A binder for this site on a bacterial DUF1858 domain-containing protein faces a problem of mixed chemistry. The surface is mostly helical, with leucine, isoleucine, valine and methionine lying among acidic and basic side chains. Covering the nonpolar groups releases water favorably, but covering a charge can be costly unless it finds a partner.

Target sequence: MRERITLDINLKELLEKYPETKEILWDYGLGKLEEEDLLDIVADKLTLKGFFRLMELDEEDQGKLWMEIQNLIRELEDSSWKEKN

Starting binder, a 124-residue nanobody: DVQLVESGGGLVHPGGSLRLSCAASGRSVSRDNMGWFRQAPGKDREFVAAILQFVGYTYYADSVQGRFTISRDNDKNSVYLQMNSLKPEDTAVYYCAANHLLRRPDRPESIDYWGRGTQVTVSS

The predicted pose of the binder on its target:
Amino acid sequence: MRERITLDINLKELLEKYPETKEILWDYGLGKLEEEDLLDIVADKLTLKGFFRLMELDEEDQGKLWMEIQNLIRELEDSSWKEKN
Amino acid sequence: DVQLVESGGGLVHPGGSLRLSCAASGRSVSRDNMGWFRQAPGKDREFVAAILQFVGYTYYADSVQGRFTISRDNDKNSVYLQMNSLKPEDTAVYYCAANHLLRRPDRPESIDYWGRGTQVTVSS
Repeated sequence: MRERITLDINLKELLEKYPETKEILWDYGLGKLEEEDLLDIVADKLTLKGFFRLMELDEEDQGKLWMEIQNLIRELEDSSWKEKN
Repeated sequence: DVQLVESGGGLVHPGGSLRLSCAASGRSVSRDNMGWFRQAPGKDREFVAAILQFVGYTYYADSVQGRFTISRDNDKNSVYLQMNSLKPEDTAVYYCAANHLLRRPDRPESIDYWGRGTQVTVSS
């Protein structure tokens, strides 16, 4: 069974477990939080959905980013599965 | 475009309590990061308490942790500082501060708006 995430995943957990998601989110506000030294404070206090709300992303952008994140995770987990087996 | 007005300061005995209010006007501050700073005579202005309003997270300087509580009332466009177990060392002018939600509320250089201050004096 592949590990599943939801929009309720803690943002800090998402970024630590899948660092490549940082690039996906960078231009949608994550970069601003990092540049202001605020990311370390707020990441543990936000879900991914909460981050989308903080940045006031519309439904189209939320759906696009969510799909990109899920595709990335699927690709990474497929690679990890092959190494274990 | 935000004006901040503090109230509730005064003279109290050690061990007493005060509640400071900060009323904002000009626009809603419900998405702003808000905080309290204080400045004692002859000292630099120092961080006291902050609220990251969007995430509902509060934190405090070590010297006031457990004694002070920051809170908010978005309907009144206001934040508060409940100060309990007051000590002479808490004597200072207390300033309300506000900054954009993407800026830190605990560094003076990150503050966009300052209140005028309210005096708190803790003395026997």

Residues are numbered sequentially along each chain, and all mutations are in the nanobody. Every structure and binding outcome here comes from computation, not experiment. Each round is made from and compared with the current lead, initially the starting design.

## Round 1: Arg104Tyr

Arg104Tyr, in CDR3, greatly reduces predicted binding. The arginine hydrogen-bonds to the backbone of target Asp37 and lies against that residue and target Leu38. With tyrosine, no reliable complex is predicted, perhaps because a rigid ring fits this acidic edge poorly.

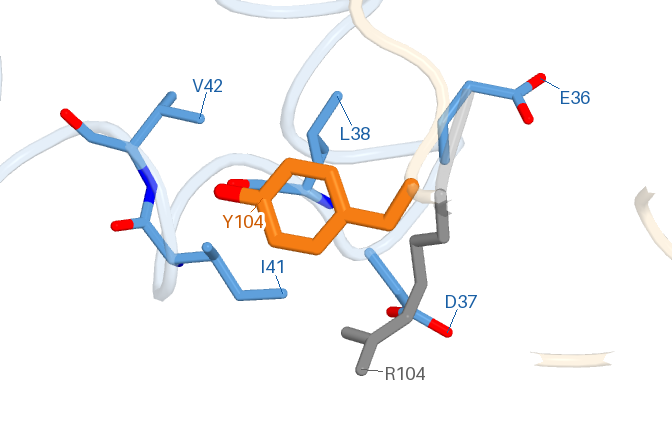
Arg104Tyr overlaid on the earlier pose near target Glu36, Asp37 and Leu38, with the old side chain gray, the new one orange and target residues blue. Each close-up shows one of several predicted models, with close polar atoms joined by dashes; the text follows the consensus of the predictions, so the two can differ.

## Round 2: Arg103Leu

Predicted binding is essentially unchanged by Arg103Leu. This CDR3 arginine only grazes target Glu36 and Leu38, so it probably has little to lose. Leucine rests against Glu36 without evident benefit, and the mutation is not kept.

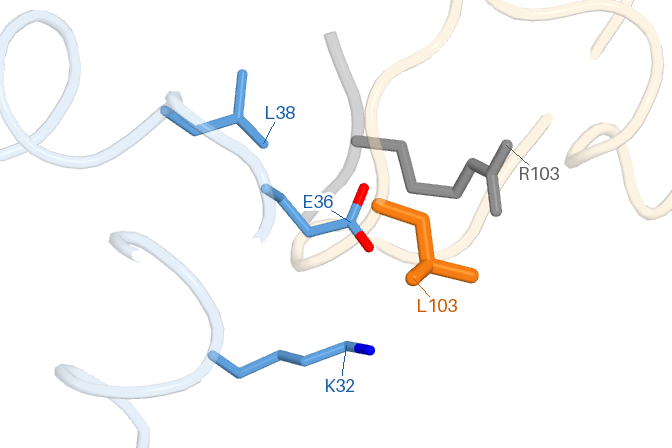
Arg103Leu beside target Lys32, Glu36 and Leu38.

## Round 3: Arg31Tyr

With Arg31Tyr, in CDR1, predicted binding is reduced. Arginine forms a salt bridge with target Glu56 and a hydrogen bond to the backbone of target Leu54. Tyrosine, lacking the positive charge, makes no lasting contact, and the binder's Leu102 also loses touch with target Leu33.

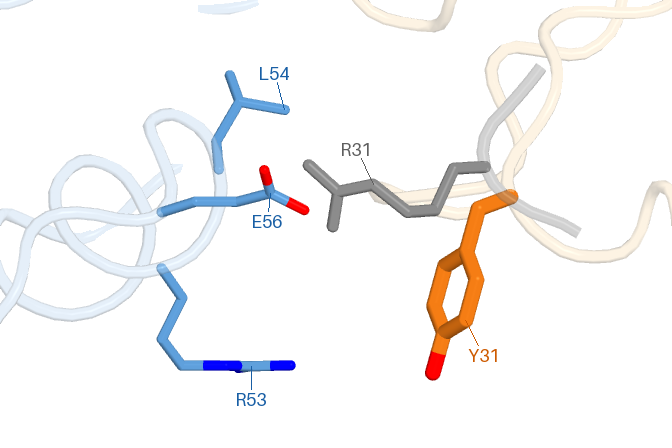
Arg31Tyr near target Arg53, Leu54 and Glu56.

## Round 4: Leu52Ala

Leu52Ala, in CDR2, sharply reduces predicted binding and leaves no dependable pose. The leucine merely brushes target Ile41 and Val42, too little contact to explain the loss. Its bulk may instead support the neighboring binding loops.

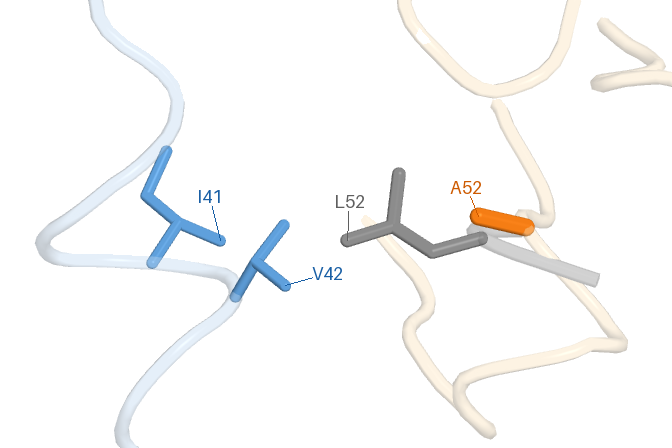
Leu52Ala beside target Ile41 and Val42.

## Round 5: Arg31Leu and Tyr57Phe

Together, Arg31Leu and Tyr57Phe reduce predicted binding. Leu31 cannot replace the arginine's polar bonds, and Leu102 again parts from target Leu33. In CDR2, Phe57 keeps the tyrosine's contact with target Lys45 and adds target Ile41. The resemblance to round 3 suggests that losing arginine is the problem, although the mutations are not separated.

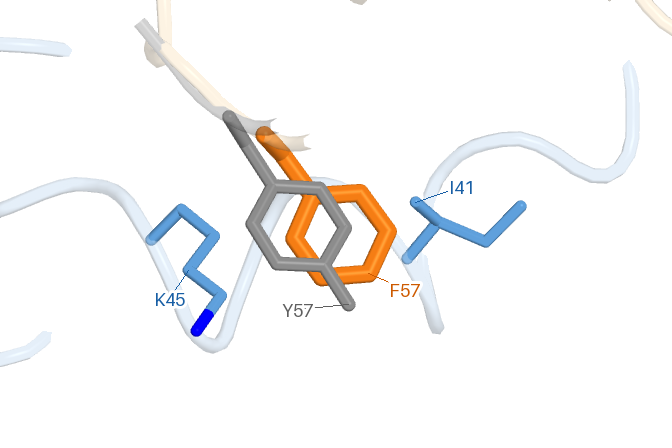
Tyr57Phe with target Ile41 and Lys45.

## Round 6: Leu102Asp

Predicted binding is greatly reduced by Leu102Asp. This CDR3 leucine nestles against target Lys32, Leu33 and Met55, whereas the aspartate variant cannot be placed with confidence. Burying a carboxylate among these largely hydrocarbon groups probably costs more than the lysine's charge can repay.

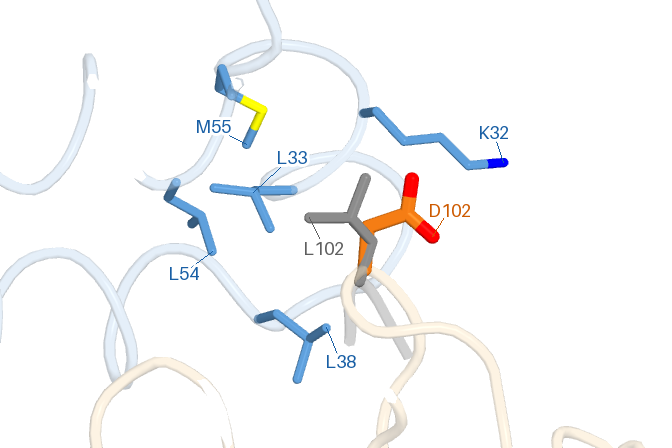
Leu102Asp among target Lys32, Leu33, Leu54 and Met55.

## Round 7: Leu102Tyr

Leu102Tyr reduces predicted binding. Of the leucine's three target partners, tyrosine retains Met55 but loses Lys32 and Leu33. The patch seems to accept a ring more readily than a charge, while fitting a compact aliphatic group better than either.

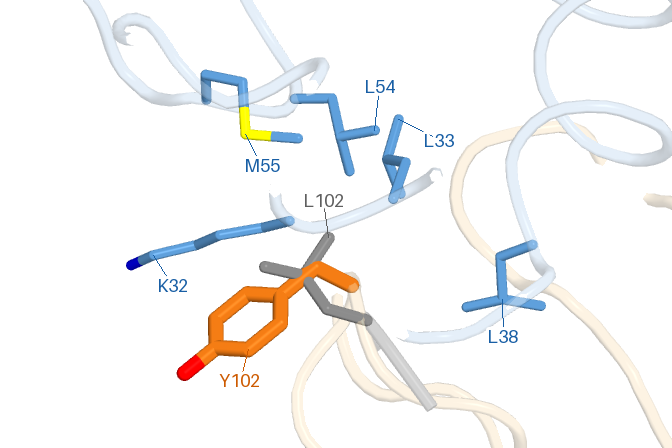
Leu102Tyr among target Lys32, Leu33, Leu54 and Met55.

## Round 8: Arg104Asn and Pro105Ile

The pair Arg104Asn and Pro105Ile improves predicted binding, and the variant becomes the current lead. Arginine's hydrogen bond to target Asp37 gives way to bonds from Asn104 to target Glu36, involving the backbone, while contact with target Leu38 persists. The binder's Arg107 also bonds to the Glu36 backbone and Tyr59 meets target Ile41, though Leu102 leaves target Leu33.

Neither residue at position 105 steadily touches the target, but removing proline could let CDR3 settle differently. The gain therefore belongs to the pair.

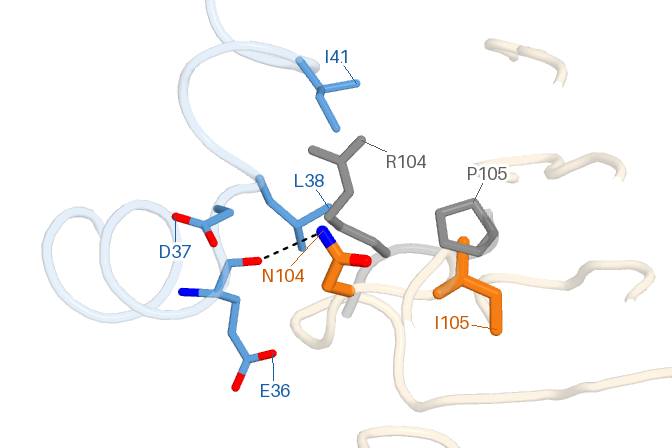
Arg104Asn and Pro105Ile near target Glu36, Asp37 and Leu38.

## Round 9: Phe54Glu and Leu102Val

Combining Phe54Glu with Leu102Val greatly reduces predicted binding, and no convincing complex emerges. In the current lead, Phe54 of CDR2 lies against target Leu46, Arg53 and Leu54, while Leu102 meets target Lys32, Leu54 and Met55. One mutation puts charge on a nonpolar surface and the other shortens a contacting side chain, so either could be responsible.

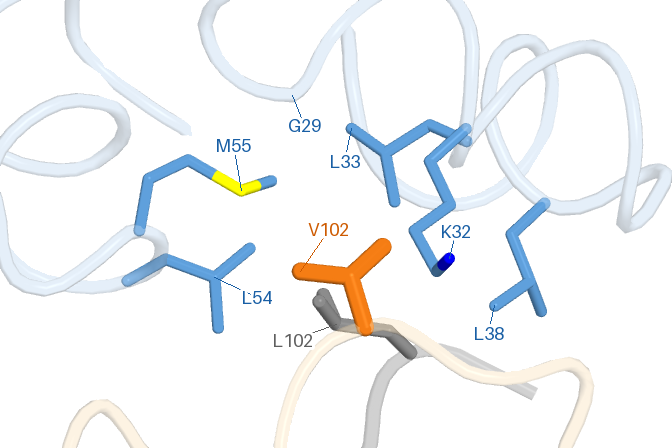
Leu102Val near target Lys32, Leu54 and Met55.

## Round 10: Leu102Ile

Under Leu102Ile, predicted binding is strongly reduced. Leucine's contacts with target Lys32, Leu54 and Met55 give way to an uncertain pose. Isoleucine is equally large and similarly hydrophobic, but branches closer to the backbone, which this version of the loop may not accommodate.

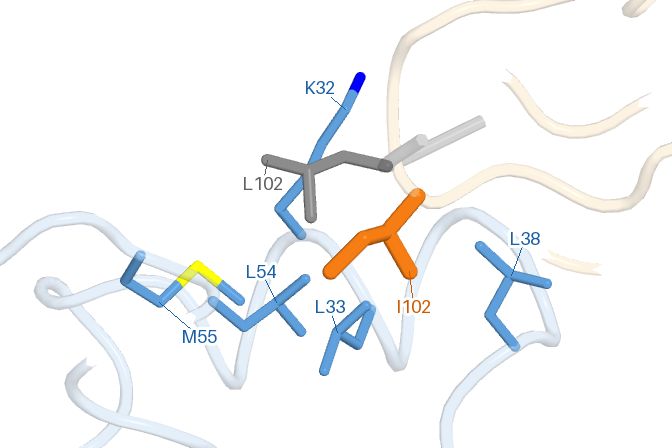
Leu102Ile overlaid on the earlier pose near target Lys32, Leu54 and Met55.

## Round 11: Leu52Val and Arg103Ile

Predicted binding is much reduced when Leu52Val accompanies Arg103Ile, with no reliable pose remaining. Beforehand, Leu52 skims target Leu38, Ile41 and Val42, and Arg103 leans on target Glu36. Rounds 2 and 4 make the shortening of Leu52 the likelier cause, but isoleucine at 103 may contribute.

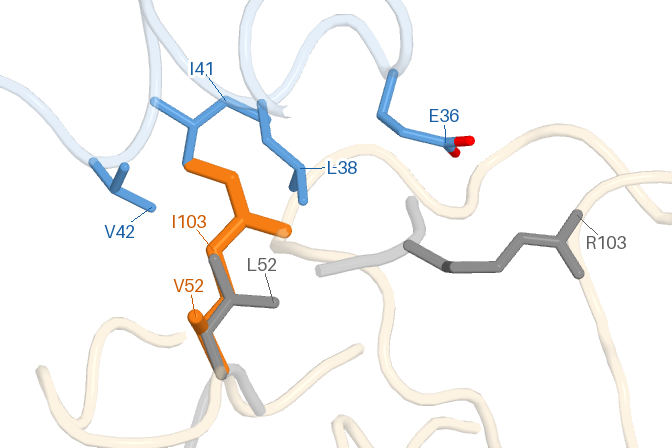
Arg103Ile and Leu52Val overlaid on the earlier pose near target Glu36, Leu38, Ile41 and Val42.

## Round 12: Asn104Asp

Asn104Asp greatly reduces predicted binding. Asparagine hydrogen-bonds to target Glu36, but the aspartate variant finds no well-defined position. The shapes are nearly identical, which points to chemistry: a hydrogen-bond donor is lost, and a negative charge arrives beside target Glu36 and Asp37.

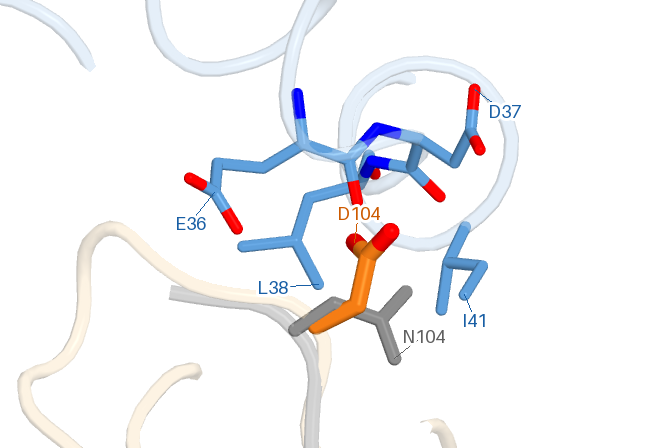
Asn104Asp overlaid on the earlier pose near target Glu36, Asp37 and Leu38.

## Round 13: Tyr57Arg and Asp106Leu

With Tyr57Arg and Asp106Leu, predicted binding is sharply reduced and the nanobody docks differently. Position 57 leaves target Ile41 and Lys45 for target Trp26, and position 106 in CDR3 loses its faint contact with Ile41. Repulsion between Arg57 and Lys45 is plausible, but neither mutation is tested alone.

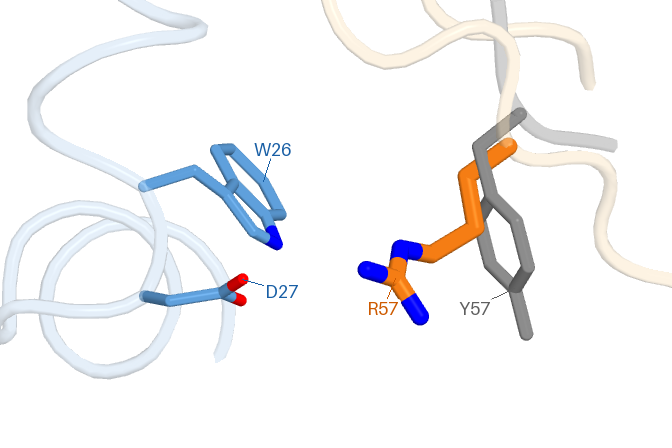
Tyr57Arg near target Trp26 and Asp27, with the old binder overlaid on the new pose.

## Round 14: Phe54Tyr

Phe54Tyr leaves predicted binding greatly reduced and the pose in doubt. The phenylalanine sits against target Leu46, Arg53 and Leu54. Tyrosine adds only a hydroxyl, so the ring probably occupies a snug space with no room or partner for a polar tip.

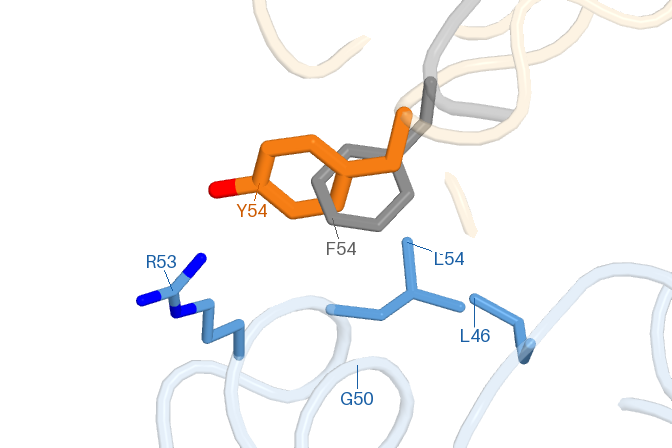
Phe54Tyr among target Leu46, Gly50, Arg53 and Leu54.

## Round 15: Leu101Pro

Predicted binding is improved by Leu101Pro, which joins the current lead. Both residues contact target Leu54 from CDR3. Elsewhere, Arg31 recovers its hydrogen bond to the Leu54 backbone and its packing against target Glu56, while Tyr59 leaves target Ile41. Proline restricts backbone rotation and may hold the loop in a favorable shape.

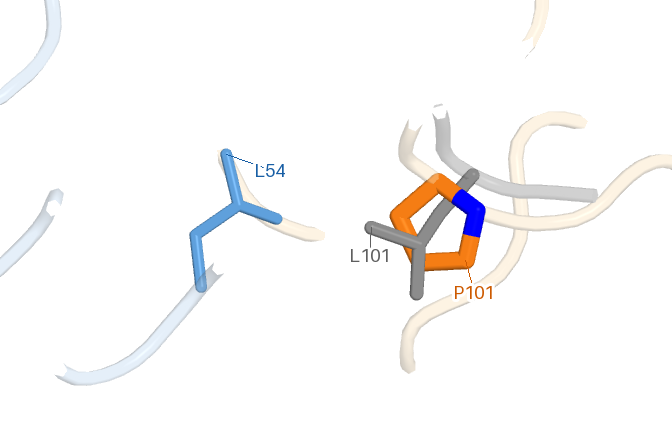
Leu101Pro beside target Leu54.

## Round 16: Arg103Thr

Arg103Thr leaves predicted binding about unchanged and is not retained. Arginine rests on target Glu36, whereas threonine only grazes target Lys32, Glu36 and Leu38; Leu52 meanwhile settles against target Ile41. As in round 2, the charge at 103 appears dispensable.

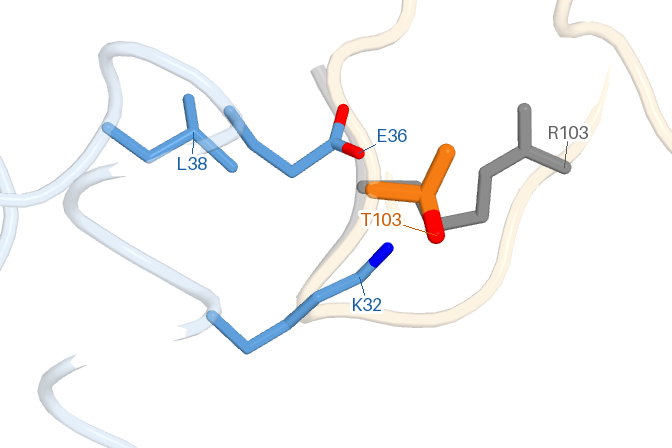
Arg103Thr near target Lys32, Glu36 and Leu38.

## Round 17: Tyr57Gly

After Tyr57Gly, predicted binding is greatly reduced, with no credible pose. Tyrosine covers target Ile41 and Lys45, the latter offering a hydrocarbon stem that suits a ring. Glycine removes that surface and may also loosen CDR2.

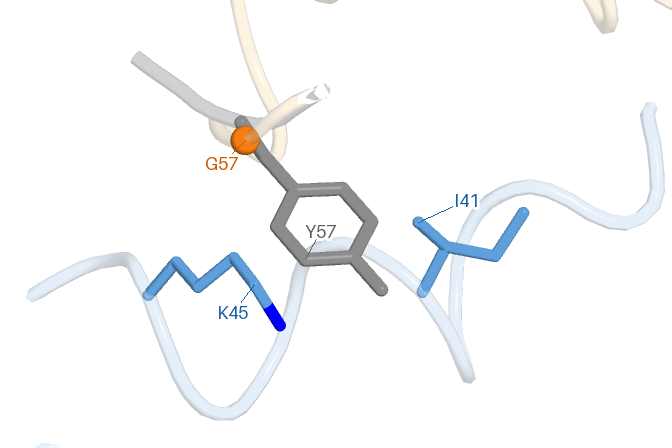
Tyr57Gly overlaid on the earlier pose beside target Ile41 and Lys45.

## Round 18: Arg31Thr and Pro108Ile

Arg31Thr with Pro108Ile strongly reduces predicted binding. Threonine loses the bonds to target Glu56 and Leu54, and Arg103 slips off target Glu36. Position 108 in CDR3 has no persistent target contact in either form. The result fits the earlier Arg31 replacements, though losing proline may also disturb the loop.

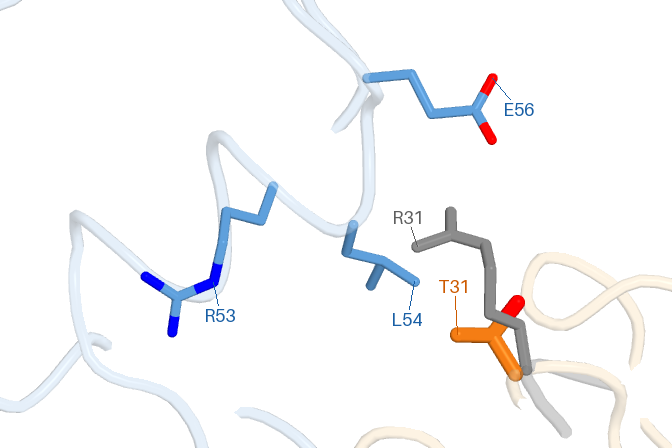
Arg31Thr near target Arg53, Leu54 and Glu56.

## Round 19: Leu102Ile

Leu102Ile, now made alongside Pro101, improves predicted binding and is kept. Isoleucine touches the same target residues as leucine, namely Lys32, Leu33, Leu54 and Met55, while Arg103 stops packing on target Glu36 and Asn104 on target Leu38. These contacts do not explain the gain.

The same mutation is strongly unfavorable in round 10, and the two backgrounds differ only at position 101. Proline may position the backbone so that isoleucine's branch fits. A substitution's value can thus depend on its neighbor.

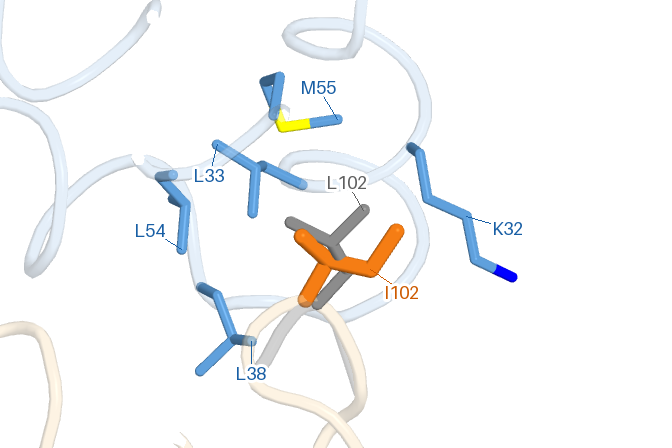
Leu102Ile among target Lys32, Leu33, Leu54 and Met55.

## What the target asks of a binder

The best design overall carries Leu101Pro, Leu102Ile, Arg104Asn and Pro105Ile, all in CDR3. Its predicted binding is greatly improved over the start, although the modelled interface is only moderately certain.

Final sequence: DVQLVESGGGLVHPGGSLRLSCAASGRSVSRDNMGWFRQAPGKDREFVAAILQFVGYTYYADSVQGRFTISRDNDKNSVYLQMNSLKPEDTAVYYCAANHPIRNIDRPESIDYWGRGTQVTVSS

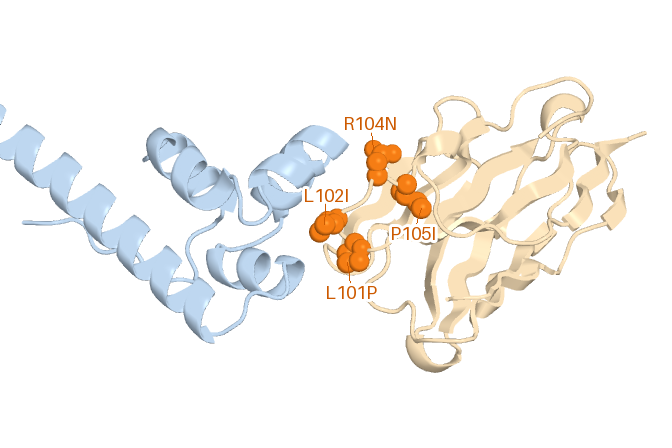
The final complex, with the target pale blue, the binder pale orange and side chains that differ from the start as orange spheres.

The predictions favor a nonpolar center. Binder Phe54 and Val55 cover the region around target Leu46, and an aromatic ring at 57 spans target Ile41 and Lys45. Leu52 is best left at full length. Position 102 calls for an aliphatic side chain against target Lys32, Leu33, Leu54 and Met55, with isoleucine favored only when proline precedes it.

At the edges, the predictions favor polar partners for the target's acids. Binder Arg31 pairs with Glu56, and a neutral Asn104, introduced together with Ile105, hydrogen-bonds to Glu36. In the final model, Arg107 also forms a salt bridge with target Asp37, and Arg103 one with target Glu36 despite lying near target Lys32. Position 103 nevertheless tolerates leucine or threonine in earlier leads.

The changes that the predictions disfavor are negative charge at 102 or 104, tyrosine at 54, 102 or 104, removal of the side chain at 57, shortening of Leu52 and loss of Arg31.